Student: Which surface of the target, bacterial Fumarase D, does this antibody Fv cover? The sequences follow, numbered sequentially along each chain.

Target: MISERVSDAYVYGEICQAIGRAAVLLCKSGEPVTKEAIQVMLEIYWEQQNDDFMNVIYEKAINALD

Starting design: VH: EVHLVESGGGLVQPGRSLRLSCAASGFTISKSSQHWVRQAPGKGLEWVSDIRGFRGRKGYADSVKGRFTVSRDNAKNSLYLQMNSLRGEDTAIYYCAKINGFPPFVPSFYSSVWGQGTTVTVSS VL: DIQMTQSPILLSASVGDRVTITCRASQSGTHRLNWYQQRTNGSPRLLIYAASNLQSGVPSRFSGSGSGTDFTLTINSLQPDDEADYYCQQHEITPQWTFGAGTRLEIK

The two are predicted to dock like this:
Amino acid sequence: MISERVSDAYVYGEICQAIGRAAVLLCKSGEPVTKEAIQVMLEIYWEQQNDDFMNVIYEKAINALD
Amino acid sequence: EVHLVESGGGLVQPGRSLRLSCAASGFTISKSSQHWVRQAPGKGLEWVSDIRGFRGRKGYADSVKGRFTVSRDNAKNSLYLQMNSLRGEDTAIYYCAKINGFPPFVPSFYSSVWGQGTTVTVSS
Amino acid sequence: DIQMTQSPILLSASVGDRVTITCRASQSGTHRLNWYQQRTNGSPRLLIYAASNLQSGVPSRFSGSGSGTDFTLTINSLQPDDEADYYCQQHEITPQWTFGAGTRLEIK
């Protein structure tokens, strides 16, 4: 895991953007917008790339919706 | 090359337990979603269970909920299905499947890889 | 539970024909629908994902259409290798898949 000097505010912004993008895409596809559906979307994004920073963002976003 | 190989099927009496394995090669099992799908003799396909994500989110069909447990071992790159309290209606070929690229608005290519199946017969 | 009703259950056709298999979901919704082919003694093979997208390596004579509750798989210019069972499968974002009962396609 990359330990970064990135501010907490920047990380929080990335988490919110990931959640927001997932919610918008669910709306556009006609899928129900529920916290479970957003979590599944974020799990799919997590599965489809190997960027260490973005992995942390998706993991935090998924957990934030618990 | 991506491969899935099921094993652990056999003949068991009702009420007994059996554990199926699905060995994955060519990809990292934790970086995709895995499914168990079964097919009773002469019948269609029936979804049984899945596992996905870094936390291993699990799902079960109502017909198996409480009796079956899906799991994975990332070190062995393997998927498991623990089947307890087996019944005659659990008799089937059990397939494991790898599904990626869903939902359709995700940019990566959708893929579906299935194993050859392992046969479970529950007979009194 | 969402139920998928396929029709016909059995379809008999000749090489070169255009055939249509339909799948109806019991509830109107946002479900994405996949189509699978299963030849005798074979594992399922994905043909169409999300109602209308052709999977890589699948011949272009296969196509899918539909939305909401009604979905169609069409095979143009039927080939002998198309003899198989065909299944629709609905796929919600949350994890319950449901398969149709299947359509057996026989080639005369």
């Amino acid at each position: 895991m990359i330990s970064e000097r990135v501010s907490d505010a920047y990380v929080y912004g990335e988490i919110c953007q990931a959640i927001g993008r997932a919610a918008v895409l669910l709306c556009k596809s006609g899928e129900p917008v529920t916290k479970e559906a957003i979590q599944v979307m974020l799990e799919i994004y997590w599965e489809q790339q190997n960027d260490d920073f973005m992995n942390v963002i998706y993991e935090k976003a998924i957990n934030a919706l618990d | 090359e991506v491969h899935l190989v099921e094993s652990g099927g056999g003949l068991v009496q009702p009420g007994r337990s059996l554990r199926l394995s699905c060995a994955a090669s060519g990809f990292t099992i934790s970086k995709s979603s895995q499914h168990w799908v079964r097919q009773a003799p002469g019948k269609g396909l029936e979804w049984v269970s899945d596992i996905r994500g870094f936390r291993g989110r699990k799902g079960y069909a109502d017909s198996v909920k409480g009796r079956f447990t899906v799991s994975r071992d990332n070190a062995k790159n393997s998927l498991y299905l623990q089947m307890n309290s087996l019944r005659g209606e659990d008799t089937a070929i059990y397939y494991c499947a790898k599904i990626n690229g869903f939902p359709p608005f995700v940019p990566s290519f959708y893929s579906s890889v299935w194993g050859q199946g392992t046969t479970v017969t529950v007979s009194s | 539970d969402i139920q998928m009703t396929q029709s016909p259950i059995l379809l008999s056709a000749s090489v070169g024909d255009r055939v249509t298999i339909t799948c109806r979901a019991s509830q109107s919704g946002t479900h994405r629908l996949n189509w699978y082919q299963q030849r005798t003694n074979g594992s399922p093979r994905l043909l169409i994902y999300a109602a209308s997208n052709l999977q890589s390596g699948v011949p272009s004579r296969f196509s899918g259409s539909g939305s909401g509750t009604d979905f169609t798989l069409t095979i143009n210019s039927l080939q002998p290798d198309d003899e198989a069972d065909y299944y629709c499968q609905q796929h919600e974002i949350t994890p319950q898949w449901t398969f149709g009962a299947g359509t057996r396609l026989e080639i005369k």

Tutor: It covers a mostly helical face that mixes hydrophobic side chains with acidic ones. All the structures and binding outcomes we discuss are computed, and none is measured.

Student: What happens with heavy Phe54→Pro + light Ile93→Leu?

Tutor: The variant is predicted to bind more weakly, so the starting design remains the running best. Heavy Phe54 originally rests against target Trp46, Glu59 and Ile62, and light Ile93 against a patch including target Leu26, Val40 and Met41. The variant cannot be placed reliably, so its contacts offer no explanation.

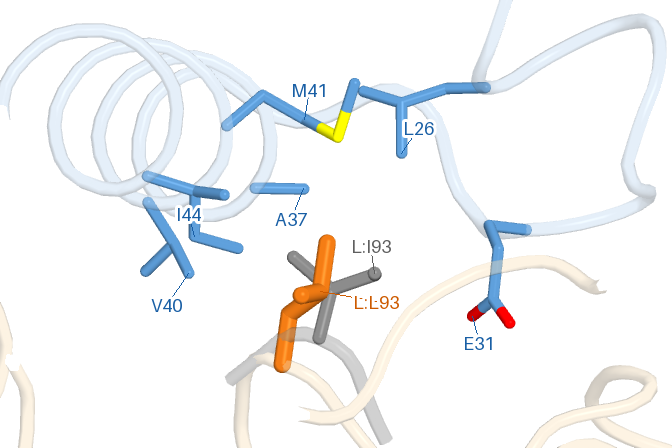
Light Ile93→Leu is laid onto the earlier pose near target Leu26, Val40 and Met41, with the old side chain gray, the new orange and target residues blue. The close-ups each come from a single predicted structure, whose polar contacts are dashed; only those that persist from model to model count as bonds in the text.

Student: And heavy Ile99→Arg + light Arg32→His?

Tutor: This pair is predicted to bind far more tightly and becomes the running best. Heavy Ile99 has no steady contact, whereas arginine lies against target Ile44 and forms a salt bridge with Glu47. Light position 32 gives up a marginal touch on target Glu31, while heavy Arg52 gains a salt bridge to target Glu43. Matching the acidic helix probably helps, though neither replacement is tested alone.

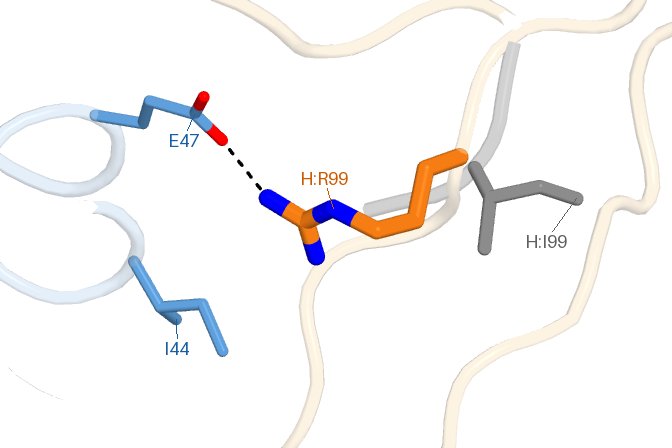
Heavy Ile99→Arg is shown with target Ile44 and Glu47.

Student: How about heavy Pro107→Val + light Thr30→Arg?

Tutor: It outperforms the running best in silico, and both replacements carry forward. Valine keeps proline's contacts with target Ser29 and Met41 and adds Leu25, plausibly improving hydrophobic packing. Light Arg30 only grazes target Glu31 and Pro32, losing threonine's hydrogen bond to Glu31. Their separate contributions are unknown.

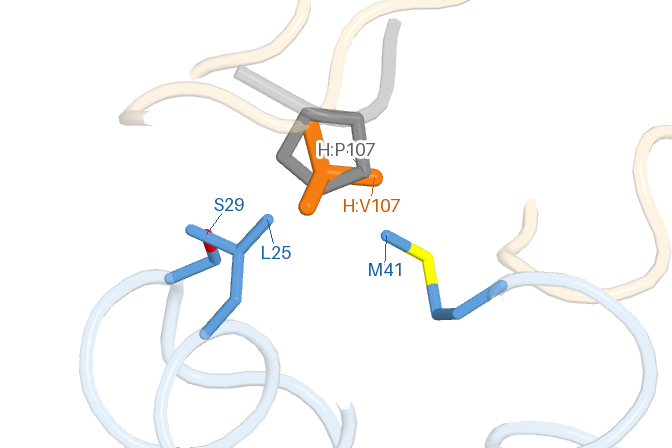
Heavy Pro107→Val appears beside target Leu25, Ser29 and Met41.

Student: What does heavy Ser32→Tyr do?

Tutor: It is predicted to impair binding, so serine stays. Either residue merely brushes target Glu47, but with tyrosine, heavy Arg57 loses its hydrogen bond to target Gln39 and heavy Arg99 its packing against target Ile44. The bulky ring may displace its neighbours.

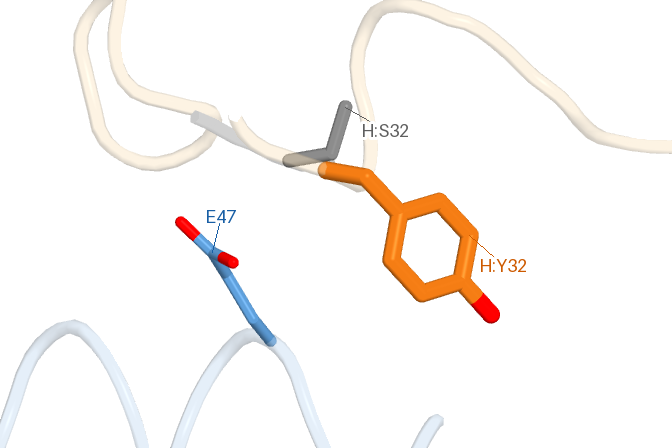
Heavy Ser32→Tyr is drawn with target Glu47.

Student: And heavy Lys31→Tyr + heavy Arg99→Phe?

Tutor: That variant is predicted to bind far more weakly and is dropped. Heavy Lys31 hydrogen-bonds to target Asn55 and the backbone of Trp46 and Gln49, while heavy Arg99 pairs with target Glu47. No reliable pose emerges with the aromatic rings, but removing two positive charges plausibly suits this acidic surface poorly.

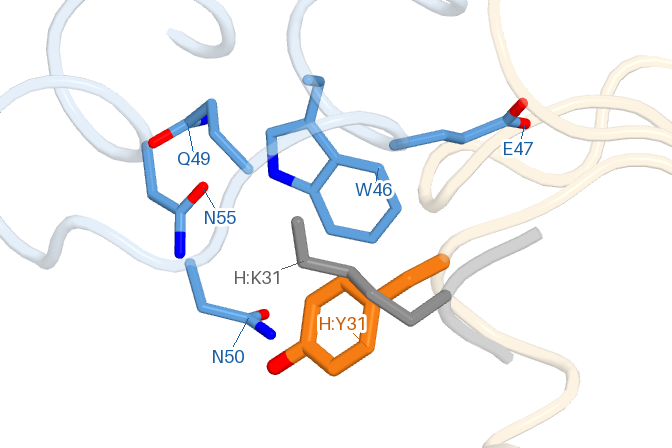
Heavy Lys31→Tyr is laid onto the earlier pose near target Trp46, Gln49 and Asn55.

Student: What about heavy Ser33→Val + light His31→Ala?

Tutor: The pair underperforms in silico, and neither is kept. Valine lacks the hydroxyl through which heavy Ser33 hydrogen-bonds to target Glu47, and the backbone bond from heavy Gly53 to that glutamate also disappears. Light position 31 has no steady contact before or after.

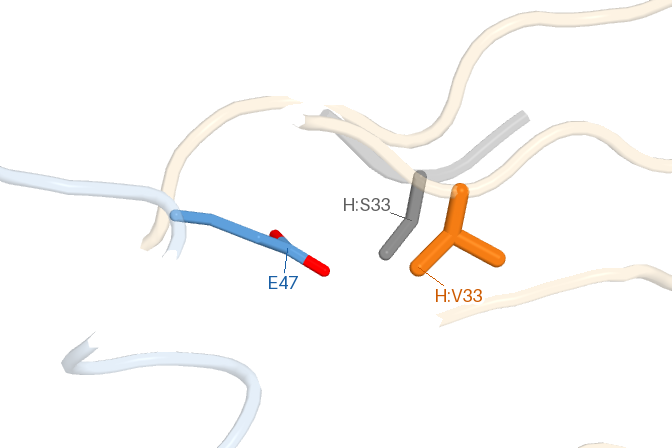
Heavy Ser33→Val is shown beside target Glu47.

Student: How does heavy Ser30→Glu + heavy Lys31→Arg fare?

Tutor: Predicted binding is about the same, so the running best stands. The glutamate leans on target Trp46, which serine only skims. The arginine preserves lysine's hydrogen bonds and adds one to target Asn50, while light His32 loses its bond to target Glu31. Extra contacts need not bring a net gain.

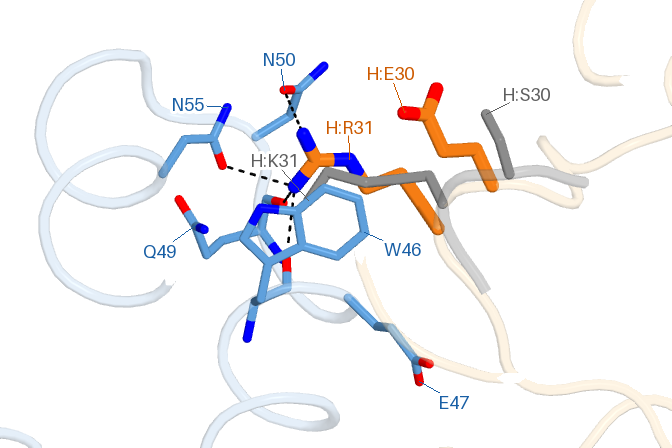
Heavy Ser30→Glu + heavy Lys31→Arg appear with target Trp46, Asn50 and Asn55.

Student: And heavy Ser32→Thr + heavy Ser33→Lys?

Tutor: Together they are predicted to impair binding severely, so both serines remain. The serines sit by target Glu47, with heavy Ser33 hydrogen-bonding to it. The variant has no trustworthy pose; lysine may be too long here despite its complementary charge, but that is conjecture.

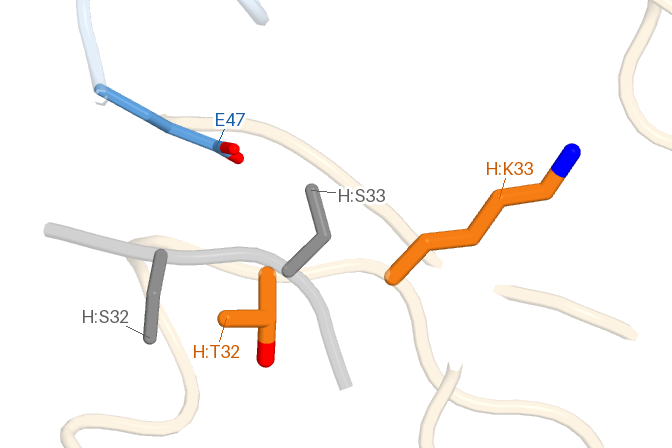
Heavy Ser32→Thr + heavy Ser33→Lys are drawn with target Glu47.

Student: What comes of heavy Phe54→Tyr?

Tutor: It is predicted to bind more weakly, and phenylalanine stays. The ring still meets target Trp46, Glu59 and Ile62, and now Glu43 too. However, hydrogen bonds from heavy Lys31 to target Asn55 and heavy Arg55 to target Asn63 vanish, suggesting that accommodating the hydroxyl disturbs nearby contacts.

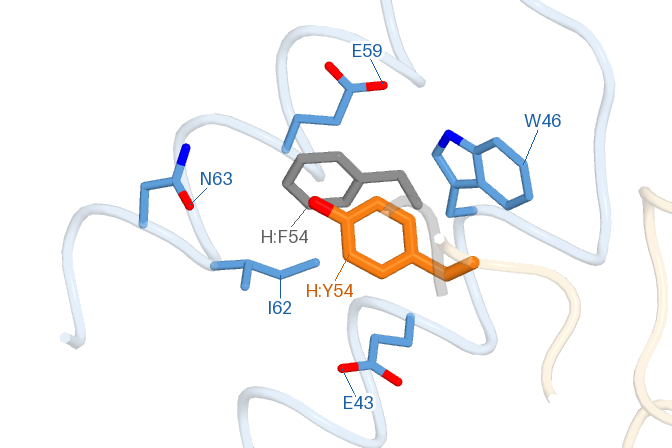
Heavy Phe54→Tyr is shown among target Glu43, Trp46, Glu59 and Ile62.

Student: And heavy Ser33→Val by itself?

Tutor: Alone, it also underperforms in silico and is set aside. Target Glu47 again loses its hydrogen bonds from heavy positions 33 and 53, and heavy Arg99 slips off target Ile44. This isolates a cost for valine, probably because the carboxylate needs a polar partner.

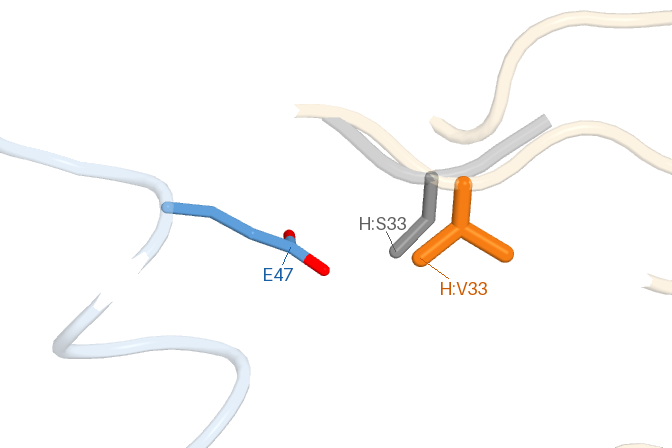
Heavy Ser33→Val appears next to target Glu47.

Student: What about heavy Phe54→Leu + heavy Val107→Tyr?

Tutor: This variant is predicted to bind much more weakly and is discarded. Leucine retains target Trp46 and Ile62 but misses Glu59. Tyrosine keeps target Met41 but trades Leu25 and Ser29 for Leu26 and Glu31. Shrinking one side chain, enlarging the other, or both may spoil the fit.

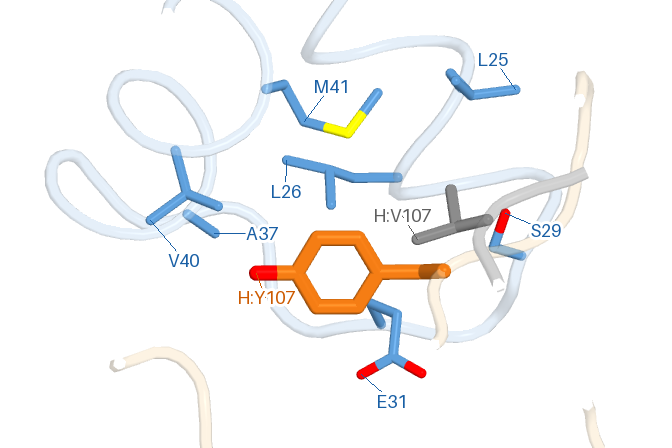
Heavy Val107→Tyr is drawn with target Leu25, Leu26, Ser29, Glu31 and Met41.

Student: And heavy Ser33→Thr + heavy Arg55→Phe?

Tutor: The combination is predicted to impair binding and is not adopted. Threonine maintains the hydrogen bond to target Glu47. Phenylalanine lies against target Glu59, Ile62 and Asn63, but forfeits arginine's hydrogen bond to Asn63 and salt bridge with Asp66. That loss seems the likelier cause, though threonine could contribute.

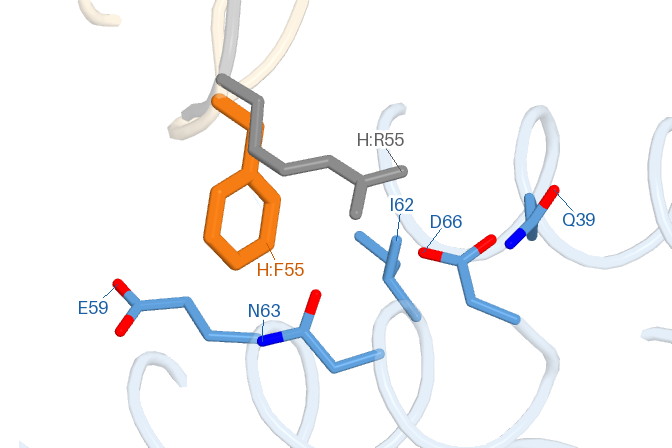
Heavy Arg55→Phe is shown with target Glu59, Ile62, Asn63 and Asp66.

Student: What does light Thr94→Leu do?

Tutor: It is predicted to improve binding, giving a new running best. Threonine rests on target Glu36, whereas leucine lightly touches the mostly hydrophobic patch of Leu26, Glu31, Ala37, Val40 and Met41. Light Ile93 withdraws from target Leu26 and Ala37, while hydrogen bonds appear from light His91 to target Glu31 and the heavy Ser33 backbone to target Glu47. With leucine's own contacts so faint, the benefit may be indirect.

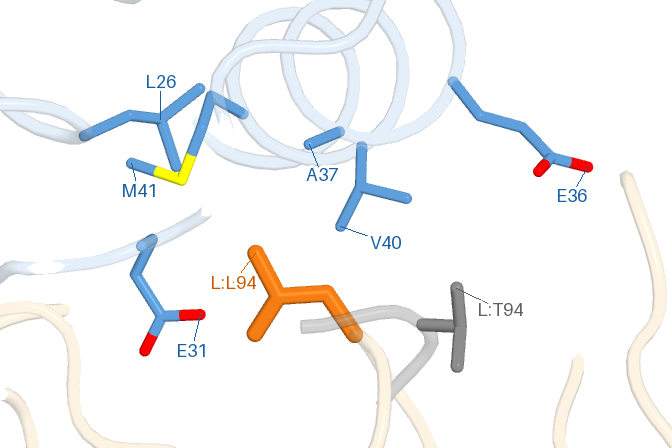
Light Thr94→Leu appears with target Leu26, Glu36, Ala37, Val40 and Met41.

Student: How about heavy Arg52→Gln + light Leu94→Met?

Tutor: In silico it underperforms by a wide margin, so neither is kept. Glutamine loses arginine's salt bridge with target Glu43, and methionine brushes only Val40 of leucine's patch. Heavy Arg55 and Arg57 also lose their links to target Asp66 and Gln39, respectively. The arginines may work as a group, although methionine's share is unresolved.

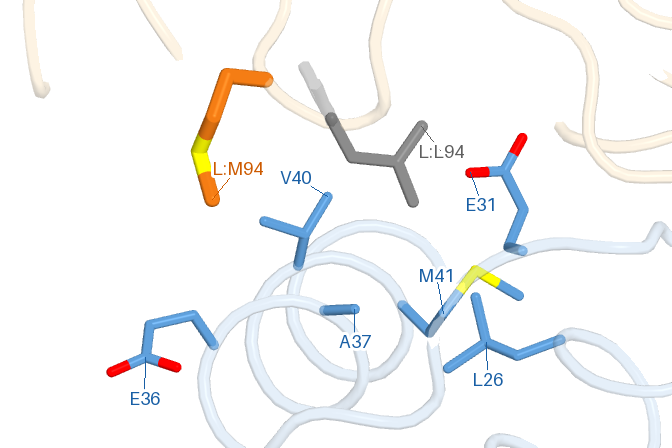
Light Leu94→Met is drawn near target Leu26, Ala37, Val40 and Met41.

Student: And heavy Val106→Asn + light Ile93→Leu?

Tutor: The pair is predicted to bind far more weakly, leaving the running best unchanged. Asparagine loses valine's faint touches on target Leu25 and Ser29. Leucine meets target Ala37 and Val40, where light Ile93 by now has no steady contact. Meanwhile heavy Val107 leaves target Ser29 and heavy Phe109 leaves target Val40, so either replacement may unsettle heavy CDR3.

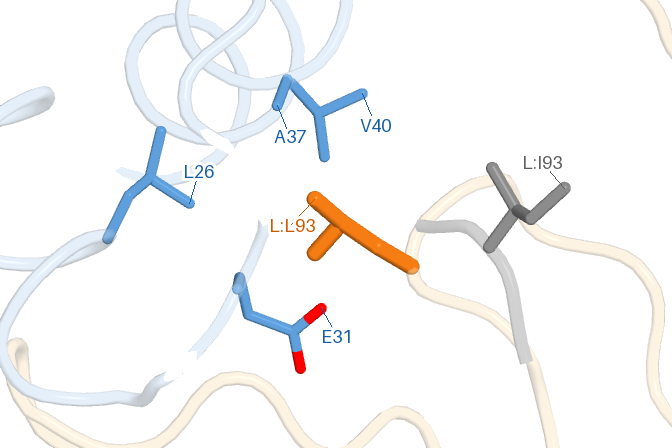
Light Ile93→Leu is shown with target Leu26, Glu31, Ala37 and Val40.

Student: Which design is best overall?

Tutor: The one carrying heavy Ile99→Arg + heavy Pro107→Val + light Thr30→Arg + light Arg32→His + light Thr94→Leu. It is predicted to bind far more tightly than the start, with moderate confidence in its modelled interface.

Final design: VH: EVHLVESGGGLVQPGRSLRLSCAASGFTISKSSQHWVRQAPGKGLEWVSDIRGFRGRKGYADSVKGRFTVSRDNAKNSLYLQMNSLRGEDTAIYYCAKRNGFPPFVVSFYSSVWGQGTTVTVSS VL: DIQMTQSPILLSASVGDRVTITCRASQSGRHHLNWYQQRTNGSPRLLIYAASNLQSGVPSRFSGSGSGTDFTLTINSLQPDDEADYYCQQHEILPQWTFGAGTRLEIK

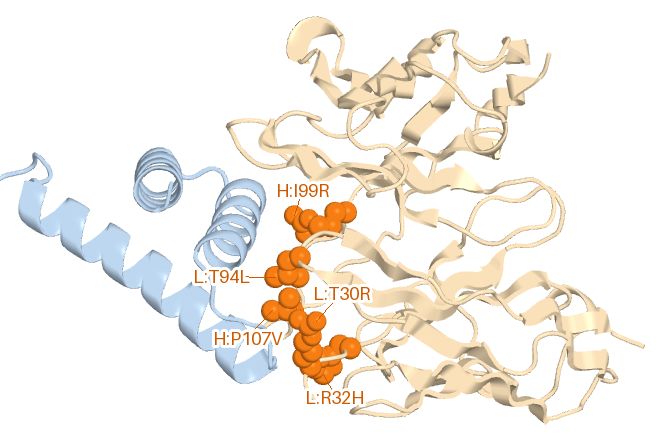
The whole final complex shows the target pale blue, the binder pale orange and side chains differing from the start as orange spheres.

Student: So what does this target want from a binder?

Tutor: The predictions favor positive charges facing its acids: heavy Arg52 and Arg57 at target Glu43, heavy Arg99 at target Glu47, heavy Arg55 at target Asp66, and light Arg30 at target Glu31. They also favor a small hydrogen-bonding serine at heavy 33 and a long basic donor at heavy 31.

For packing, they favor heavy Phe54 against target Trp46 and Ile62, heavy Phe102 and Phe109 around target Ile44, compact heavy Val107 by target Leu25, and leucine at light 94. They disfavor tyrosine at heavy 32 or 54 and valine at heavy 33. Less directly, paired replacements argue against removing the heavy chain's interface arginines, putting bulky residues at heavy 33 or 107, or using leucine at light 93.